# Side-chain requirements for a minibinder against an iron-molybdenum cofactor biosynthesis domain

The chemical problem at this site was to cover exposed nonpolar side chains while accommodating the charged and polar groups scattered among them. The surface, formed by loops, parts of helices and a short strand, belonged to a dinitrogenase iron-molybdenum cofactor biosynthesis domain-containing protein from Eubacteriales. A script chose mutations in a 73-residue minibinder, and each new design was compared with the best so far, here called the working design. All structures and effects on binding were computed predictions, presumably sensible estimates but never measured.

Target sequence: MNNKIAIASTDGKVVNEHFGRAQHFHIFEIGKGGYRHLESRTVSACCHSQGHNHEAFDKVAKALRDCRAIIVAKIGEGASTYLESKGFLVFEAPYLIDGVMKKIIEDNLLEGGA

Starting binder sequence: MINISNRKSKRINIMEEPIREEFFELIEEAATKDKKKVLKKLKKLYKKYKKEGNEEAVEFASALMDSIEKKLQ

Co-folded model of the target and the binder:
Amino acid sequence: MNNKIAIASTDGKVVNEHFGRAQHFHIFEIGKGGYRHLESRTVSACCHSQGHNHEAFDKVAKALRDCRAIIVAKIGEGASTYLESKGFLVFEAPYLIDGVMKKIIEDNLLEGGA
Amino acid sequence: MINISNRKSKRINIMEEPIREEFFELIEEAATKDKKKVLKKLKKLYKKYKKEGNEEAVEFASALMDSIEKKLQ
Repeated sequence: MNNKIAIASTDGKVVNEHFGRAQHFHIFEIGKGGYRHLESRTVSACCHSQGHNHEAFDKVAKALRDCRAIIVAKIGEGASTYLESKGFLVFEAPYLIDGVMKKIIEDNLLEGGA
Repeated sequence: MINISNRKSKRINIMEEPIREEFFELIEEAATKDKKKVLKKLKKLYKKYKKEGNEEAVEFASALMDSIEKKLQ
């Protein structure tokens, strides 16, 4: 049903954003044996606030609520845990988006976390 | 509810961890500091990994350089 993947990237070609700094997410859809780019979404970057950042994480989660997985170059354990509690699969994968997408498809990674 | 993987942030491992971390440090440096200096470092990594035959690292170094050069336009 939901086969959308959100990738934090500044250029739509490499996974190059830490979750806390990511403002641009590229949305991909996995289909039969491949994938396609659907759209780009801009979200407010998470604030570097002292203390709890659940409000900032929640803004990103709401903007990506239709996605099964979130892929970033790096993510802190607190943010990752929060996003997982909201039902997302969360992956760290600093590499070319094409290589990451092919690996997800080949290894069926969207099924391994549920 | 219980995930047997039990990994807090799952990783998609295309390169060995030390190499992945090396590139991530340059990604962070390019985001917060001098992009031209990062390009010089990436060119050195490209040559290093090409000599070692590490195709994945060569491909990523090249893609990162292209990404950074596009932003310098």

In the starting model, the binder's N-terminal loop paired through its backbone with target Val90 and Glu92, and set binder Ile12 against target Phe91, Ala93, Lys103, Ile104 and Leu109. Helix 1 formed salt bridges to target Lys74 and Arg21, while helix 3 lay across target Val14, Pro94, Tyr95 and Leu96. This was the first working design.

(1) Glu56Gln left the modelled interface essentially unchanged. In helix 3 of the binder, the glutamate had rested against target Tyr95 and hydrogen-bonded to it through the backbone. Glutamine did the same, suggesting that the negative charge was dispensable. The starting design was retained.

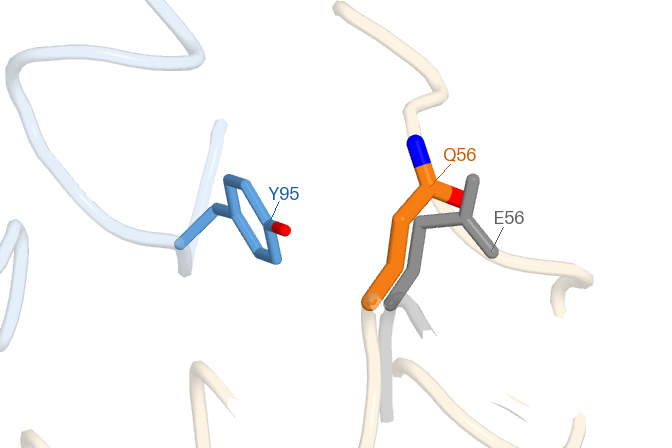
Glu56Gln beside target Tyr95, with the old side chain in gray, the new one in orange and the target residue in blue. Only one of the repeated predictions is pictured each time, with dashes for its possible hydrogen bonds; the text goes by what most predictions agree on, which may be fewer bonds.

(2) With Ile27Ala, the modelled interface deteriorated sharply, and the mutation was discarded. The isoleucine in helix 1 had lain against target Asn16, whereas alanine made no lasting contact. Binder Phe24 gained contact with target Pro94, but the binder lost its salt bridge to target Arg21, the hydrogen bond from its Glu59 to target Tyr95, and the packing of its Leu64 against target Val14. The bulk of isoleucine may have helped to seat both helices.

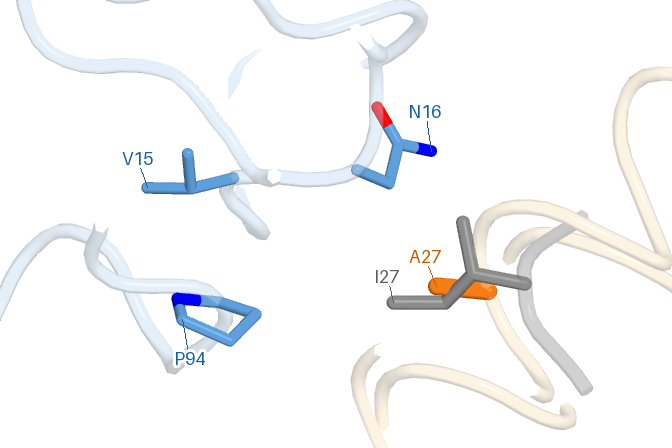
Ile27Ala with target Val15, Asn16 and Pro94.

(3) Glu56Lys made no appreciable difference to the modelled interface and was not adopted. Despite the reversed charge, lysine preserved both the packing and the backbone hydrogen bond with target Tyr95. Glutamate, glutamine and lysine share a flexible methylene stem, which probably mattered more here than the group at its tip.

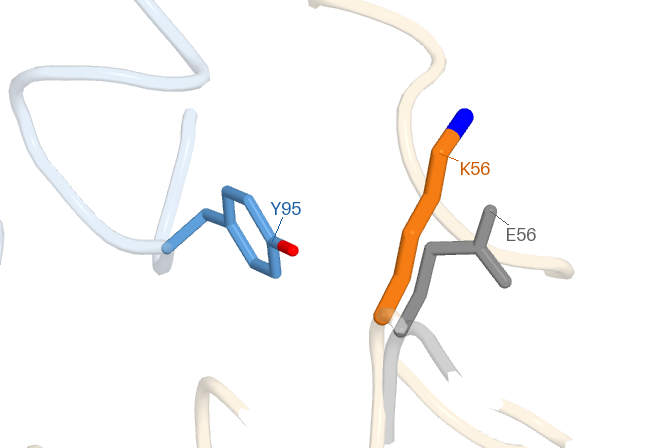
Glu56Lys beside target Tyr95.

(4) The modelled interface held level after Lys10Arg, so lysine stayed. In the binder loop, lysine had touched target Phe91 and paired with the backbone of target Val90 and Glu92. Arginine kept the bond to Glu92 and exchanged the others for a salt bridge to target Glu84. The gain and the losses apparently cancelled.

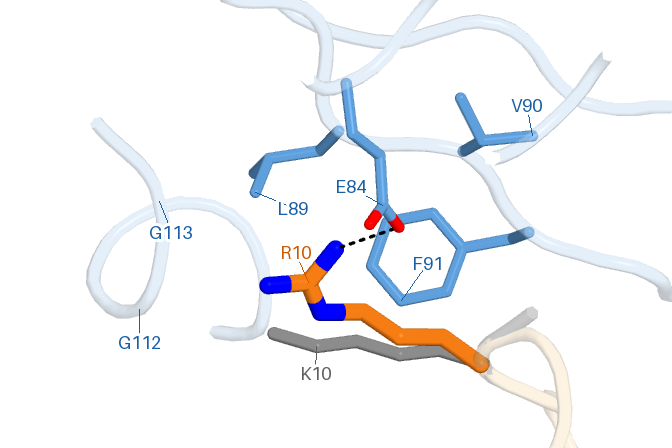
Lys10Arg among target residues including Glu84, Val90 and Phe91.

(5) Lys71Arg neither improved nor weakened the modelled interface, and the working design stood. Near the end of helix 3, lysine had leaned on target Thr10, while arginine only grazed target Thr10 and Asn16. The original packing therefore seemed to contribute little.

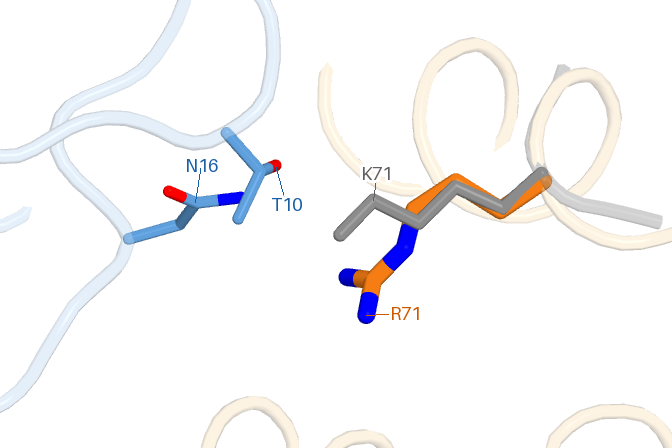
Lys71Arg near target Thr10 and Asn16.

(6) Ile14Tyr/Met15Phe/Glu28Gly/Phe60Trp caused a severe deterioration of the modelled interface and was rejected. Previously, binder Ile14 and Met15 had both contacted target Tyr95, binder Glu28 had paired with target Arg21, and binder Phe60 had covered target Val14, Pro94, Tyr95 and Leu96. The variant could not be placed reliably, so its contacts were unknown. Crowding by larger rings, loss of the salt bridge and a helix loosened by glycine were all plausible causes, but none could be singled out.

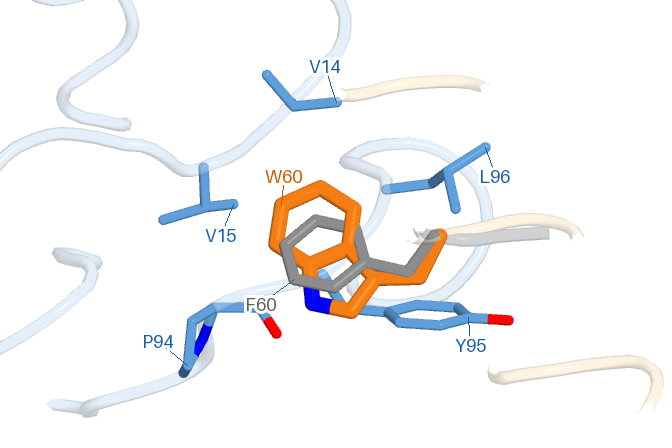
Phe60Trp, with the variant laid onto the earlier design's pose, beside target Val14, Val15, Pro94, Tyr95 and Leu96.

(7) On its own, Glu28Trp made the modelled interface much worse, and glutamate was kept. The salt bridge from helix 1 to target Arg21 gave way to packing of the indole against target His18 and Arg21. Elsewhere, binder Ser9 left target Glu92, and target Tyr95 lost the packing of binder Glu56 and the hydrogen bond from binder Glu59. An aromatic ring can lie favorably against arginine, but here it appeared a poor substitute for a complementary charge.

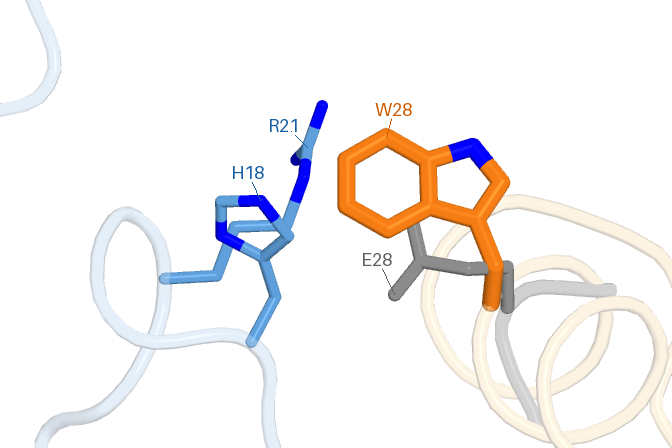
Glu28Trp with target His18 and Arg21.

(8) Under Lys8His/Lys10Leu/Thr32Leu/Ala63Leu the modelled interface deteriorated greatly, and none of the mutations was retained. Binder positions 8 and 32 lost their glancing contacts with target Glu77 and Arg21, respectively. Binder Leu10 still paired with target Glu92, but left target Phe91 and lay against target Val90 without the backbone bond. In helix 3, Leu63 reached target Val14 as well as Leu96. Binder Ser67 switched its hydrogen bond from target Asp11 to Thr10, and binder Glu56 and Glu59 lost theirs to target Tyr95. This suggested a shift of helix 3, although the outcome could not be assigned to any one mutation.

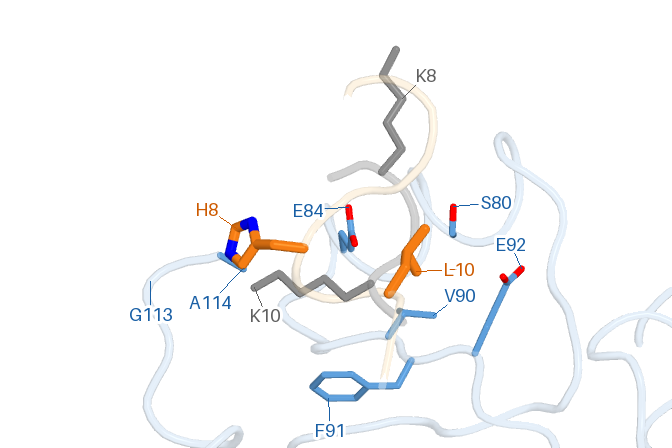
Lys10Leu and Lys8His with target residues including Ser80, Glu84, Val90, Phe91 and Glu92.

(9) Leu64Asp brought a steep deterioration in the modelled interface and was dropped. Leucine in helix 3 had made a hydrophobic contact with target Val14, and with aspartate no dependable binding arrangement emerged. A carboxylate is costly to strip of water beside a nonpolar group, and aspartate is also a poor helix former, so either effect might have contributed.

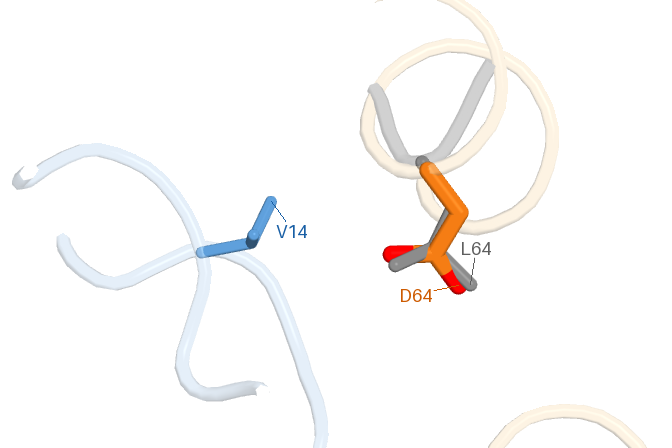
Leu64Asp beside target Val14, with the variant superimposed on the earlier design's pose.

(10) After Ile27Val, the modelled interface was far poorer, and isoleucine remained. Valine still touched target Asn16, and the only contact lost was the backbone hydrogen bond from binder Glu56 to target Tyr95. That hardly explained so large an effect. Together with the alanine result, it suggested that this position depended on the full volume of isoleucine.

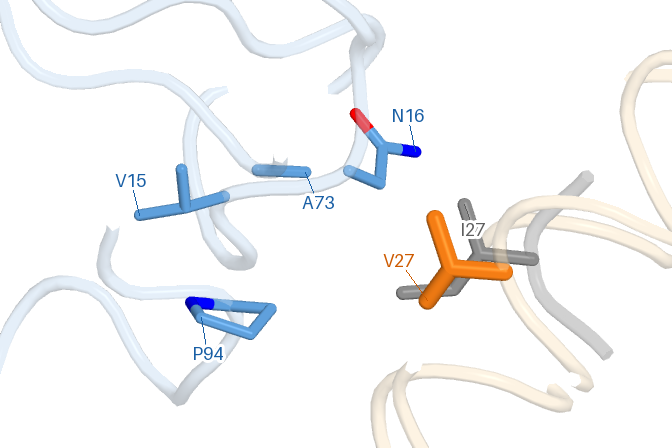
Ile27Val among target Val15, Asn16, Ala73 and Pro94.

(11) The modelled interface deteriorated with Ile14Leu, which was set aside. Isoleucine in the binder loop had contacted target Tyr95 and Val100. Leucine added target Gly99 and Lys103 and a backbone hydrogen bond to Tyr95, and binder Ile12 and Arg20 also gained contacts with that tyrosine. However, binder Glu56 lost hold of it entirely, and binder Ser9 parted from target Glu92. The loop's new contacts may have come at the expense of helix 3.

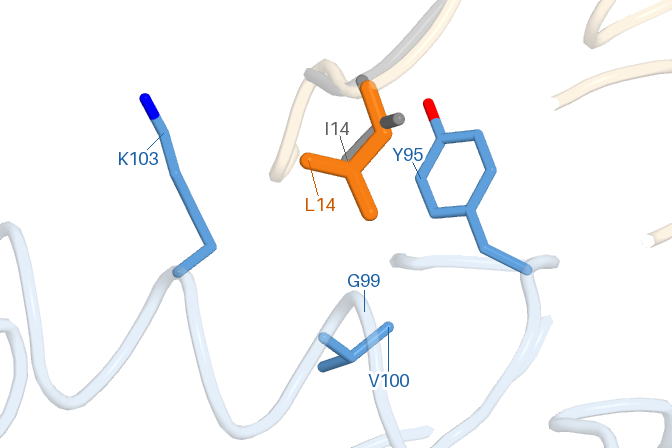
Ile14Leu with target Tyr95, Gly99, Val100 and Lys103.

(12) Arg20Ile worsened the modelled interface and was not carried forward. Both side chains sat against target Pro94 from helix 1, so the contacts offered no explanation. One possibility was that the long, polar arginine better suited a position near target Glu92.

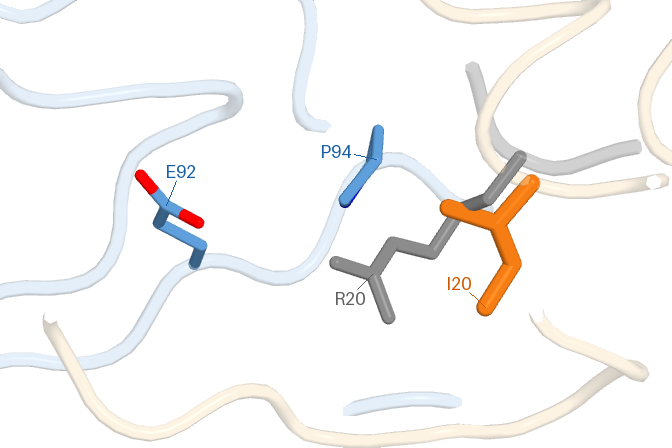
Arg20Ile near target Glu92 and Pro94.

(13) With Lys8Leu/Lys10Arg/Ile14Phe/Ser67Gln, the modelled interface deteriorated drastically, leaving the working design as it was. The binder took up a different pose. Its position 8 still brushed target Glu77, but its Arg10 formed a salt bridge to target Glu84 without the former backbone pairing. Binder Phe14 extended beyond target Tyr95 and Val100 onto the patch that binder Ile12 had occupied, and binder position 67 hydrogen-bonded to target Glu77 in place of Asp11. So broad a rearrangement said little about any mutation individually.

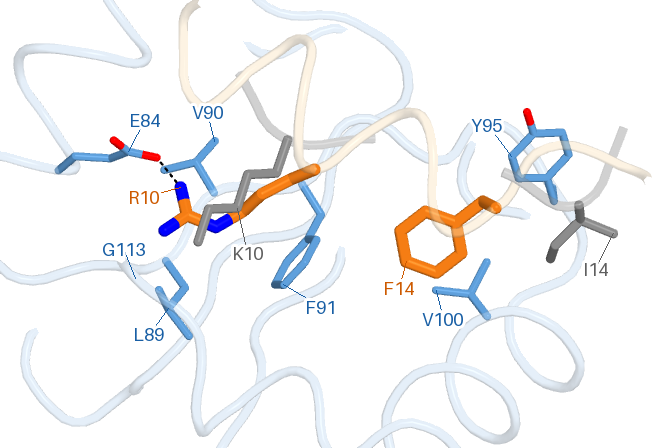
Ile14Phe and Lys10Arg with target residues including Glu84, Phe91, Tyr95 and Val100.

(14) Ile14Lys led to a poorer modelled interface and was rejected. Lysine stayed against target Tyr95 but gave up target Val100, and binder Glu56 lost its backbone hydrogen bond to the tyrosine. A flexible, charged side chain was presumably a less suitable cover for the nonpolar valine.

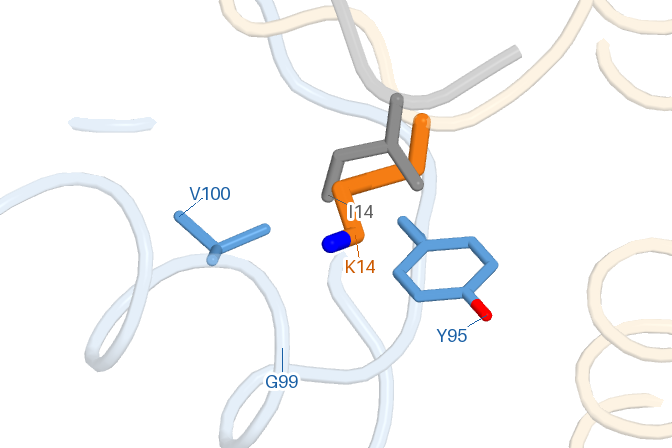
Ile14Lys beside target Tyr95, Gly99 and Val100.

(15) A large deterioration of the modelled interface followed Glu56Phe, and it was discarded. The ring lay against target Tyr95 and Leu96, but the hydrogen bonds to Tyr95 from binder positions 56 and 59 disappeared. The tyrosine bonded instead to the backbone of binder Ile12 and Ile14, the latter also reaching target Lys103. Since glutamine and lysine had been tolerated, rigid aromatic bulk was the likelier cause than loss of charge.

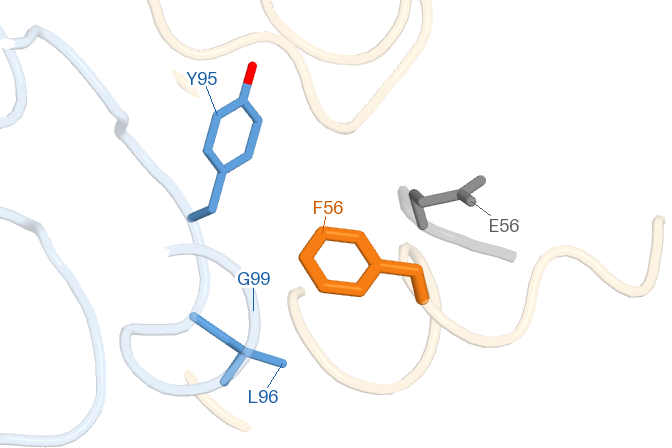
Glu56Phe with target Tyr95, Leu96 and Gly99.

(16) Ile14Phe alone improved the modelled interface and entered the working design. Phenylalanine kept the contacts with target Tyr95 and Val100 and extended to target Gly99 and Lys103, while binder Glu56 lost its backbone hydrogen bond. Leucine had reached the same residues and fared worse, so shape was probably important: a flat ring may have fitted over the glycine while letting binder Glu56 remain against the tyrosine. The same mutation had been present in design 13, where its benefit was lost in combination.

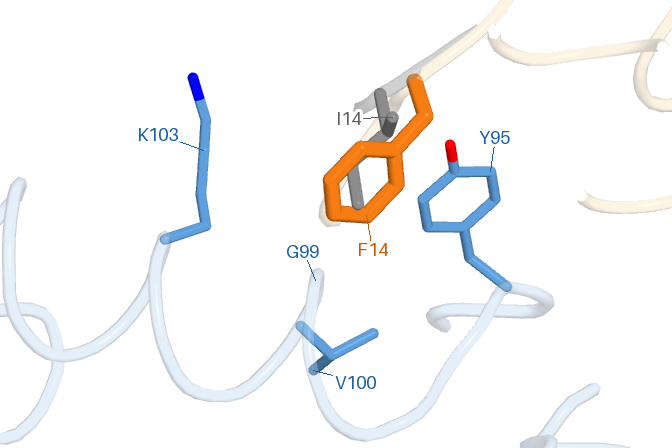
Ile14Phe with target Tyr95, Gly99, Val100 and Lys103.

(17) Met1Gln/Ile4Ser/Ser9Gly/Lys71Gln improved the modelled interface further, and the set was carried forward alongside Phe14. Binder positions 1 and 4 had no persistent target contact before or after. Binder Ser9 had none in the working design either, whereas glycine lightly approached target Ser80, Glu84 and Val90. In helix 3, Gln71 replaced simple packing against target Thr10 with a hydrogen bond. That bond or a more pliable loop could have helped, but their contributions were not separated.

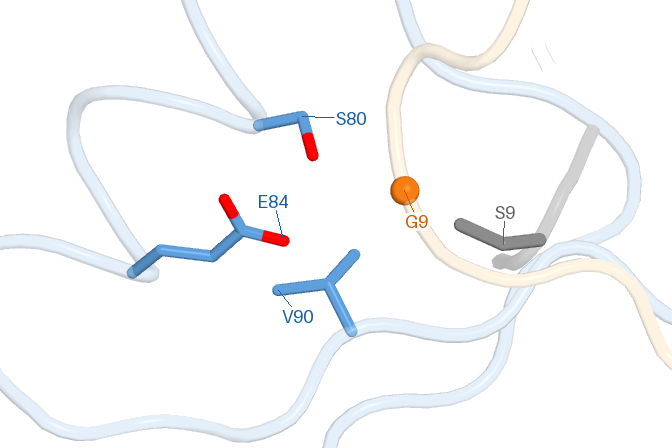
Ser9Gly near target Ser80, Glu84 and Val90, with the old binder laid onto the new pose.

(18) Phe60Tyr left the modelled interface about where it had been, and phenylalanine was kept. From helix 3, tyrosine still covered target Val14, Pro94 and Tyr95, and it gained a hydrogen bond to the backbone of target Val15 while losing target Leu96. Binder Ala63 picked up target Val14, but binder Met15, Phe24 and Glu59 lost their packing against target Tyr95, Ala73 and Leu96, respectively. The added polar bond seemed only to offset the lost packing.

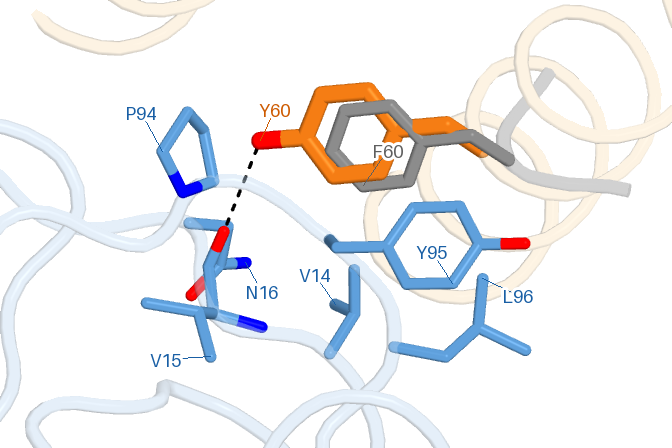
Phe60Tyr among target Val14, Val15, Asn16, Pro94, Tyr95 and Leu96.

The best design overall was design 17, which carried Met1Gln/Ile4Ser/Ser9Gly/Ile14Phe/Lys71Gln. Its modelled interface was better than that of the starting design and was predicted with confidence.

Final binder sequence: QINSSNRKGKRINFMEEPIREEFFELIEEAATKDKKKVLKKLKKLYKKYKKEGNEEAVEFASALMDSIEKQLQ

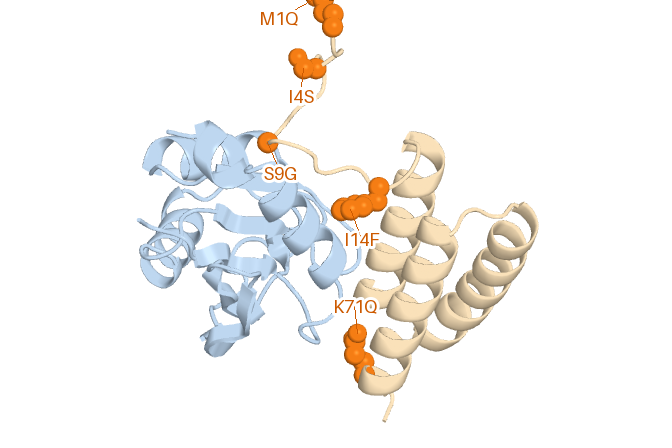
The whole final complex, with the target in pale blue, the binder in pale orange and the side chains that differ from the start as orange spheres.

Taken together, the predictions favored a binder whose loop paired with the backbone of target Val90 and Glu92 and covered the adjoining nonpolar surface with Ile12 and Phe14. At binder position 14, phenylalanine was preferred to isoleucine, and both to leucine or lysine. In helix 1, the preferred residues were arginine at position 20 near target Glu92 and Pro94, isoleucine at 27 against target Asn16, and glutamate at 28 opposite target Arg21. In helix 3, they were phenylalanine or tyrosine at 60 and leucine at 64, both against target Val14, with a flexible polar residue of any charge at 56. Position 71 accepted lysine or arginine, and glutamine as part of a favorable combination. Salt bridges from binder Arg11 and Glu21 to target Glu92 and Lys74 were present in both the starting and final models, although these positions, like Ile12, were never varied.

The predictions disfavored shrinking binder position 27, replacing Arg20 with isoleucine, putting aspartate at 64, or placing a large aromatic ring at 28 or 56. Additional contacts did not by themselves improve predicted binding, particularly around target Tyr95, where the binder's loop and helix 3 converged and a gain for one could accompany a loss for the other.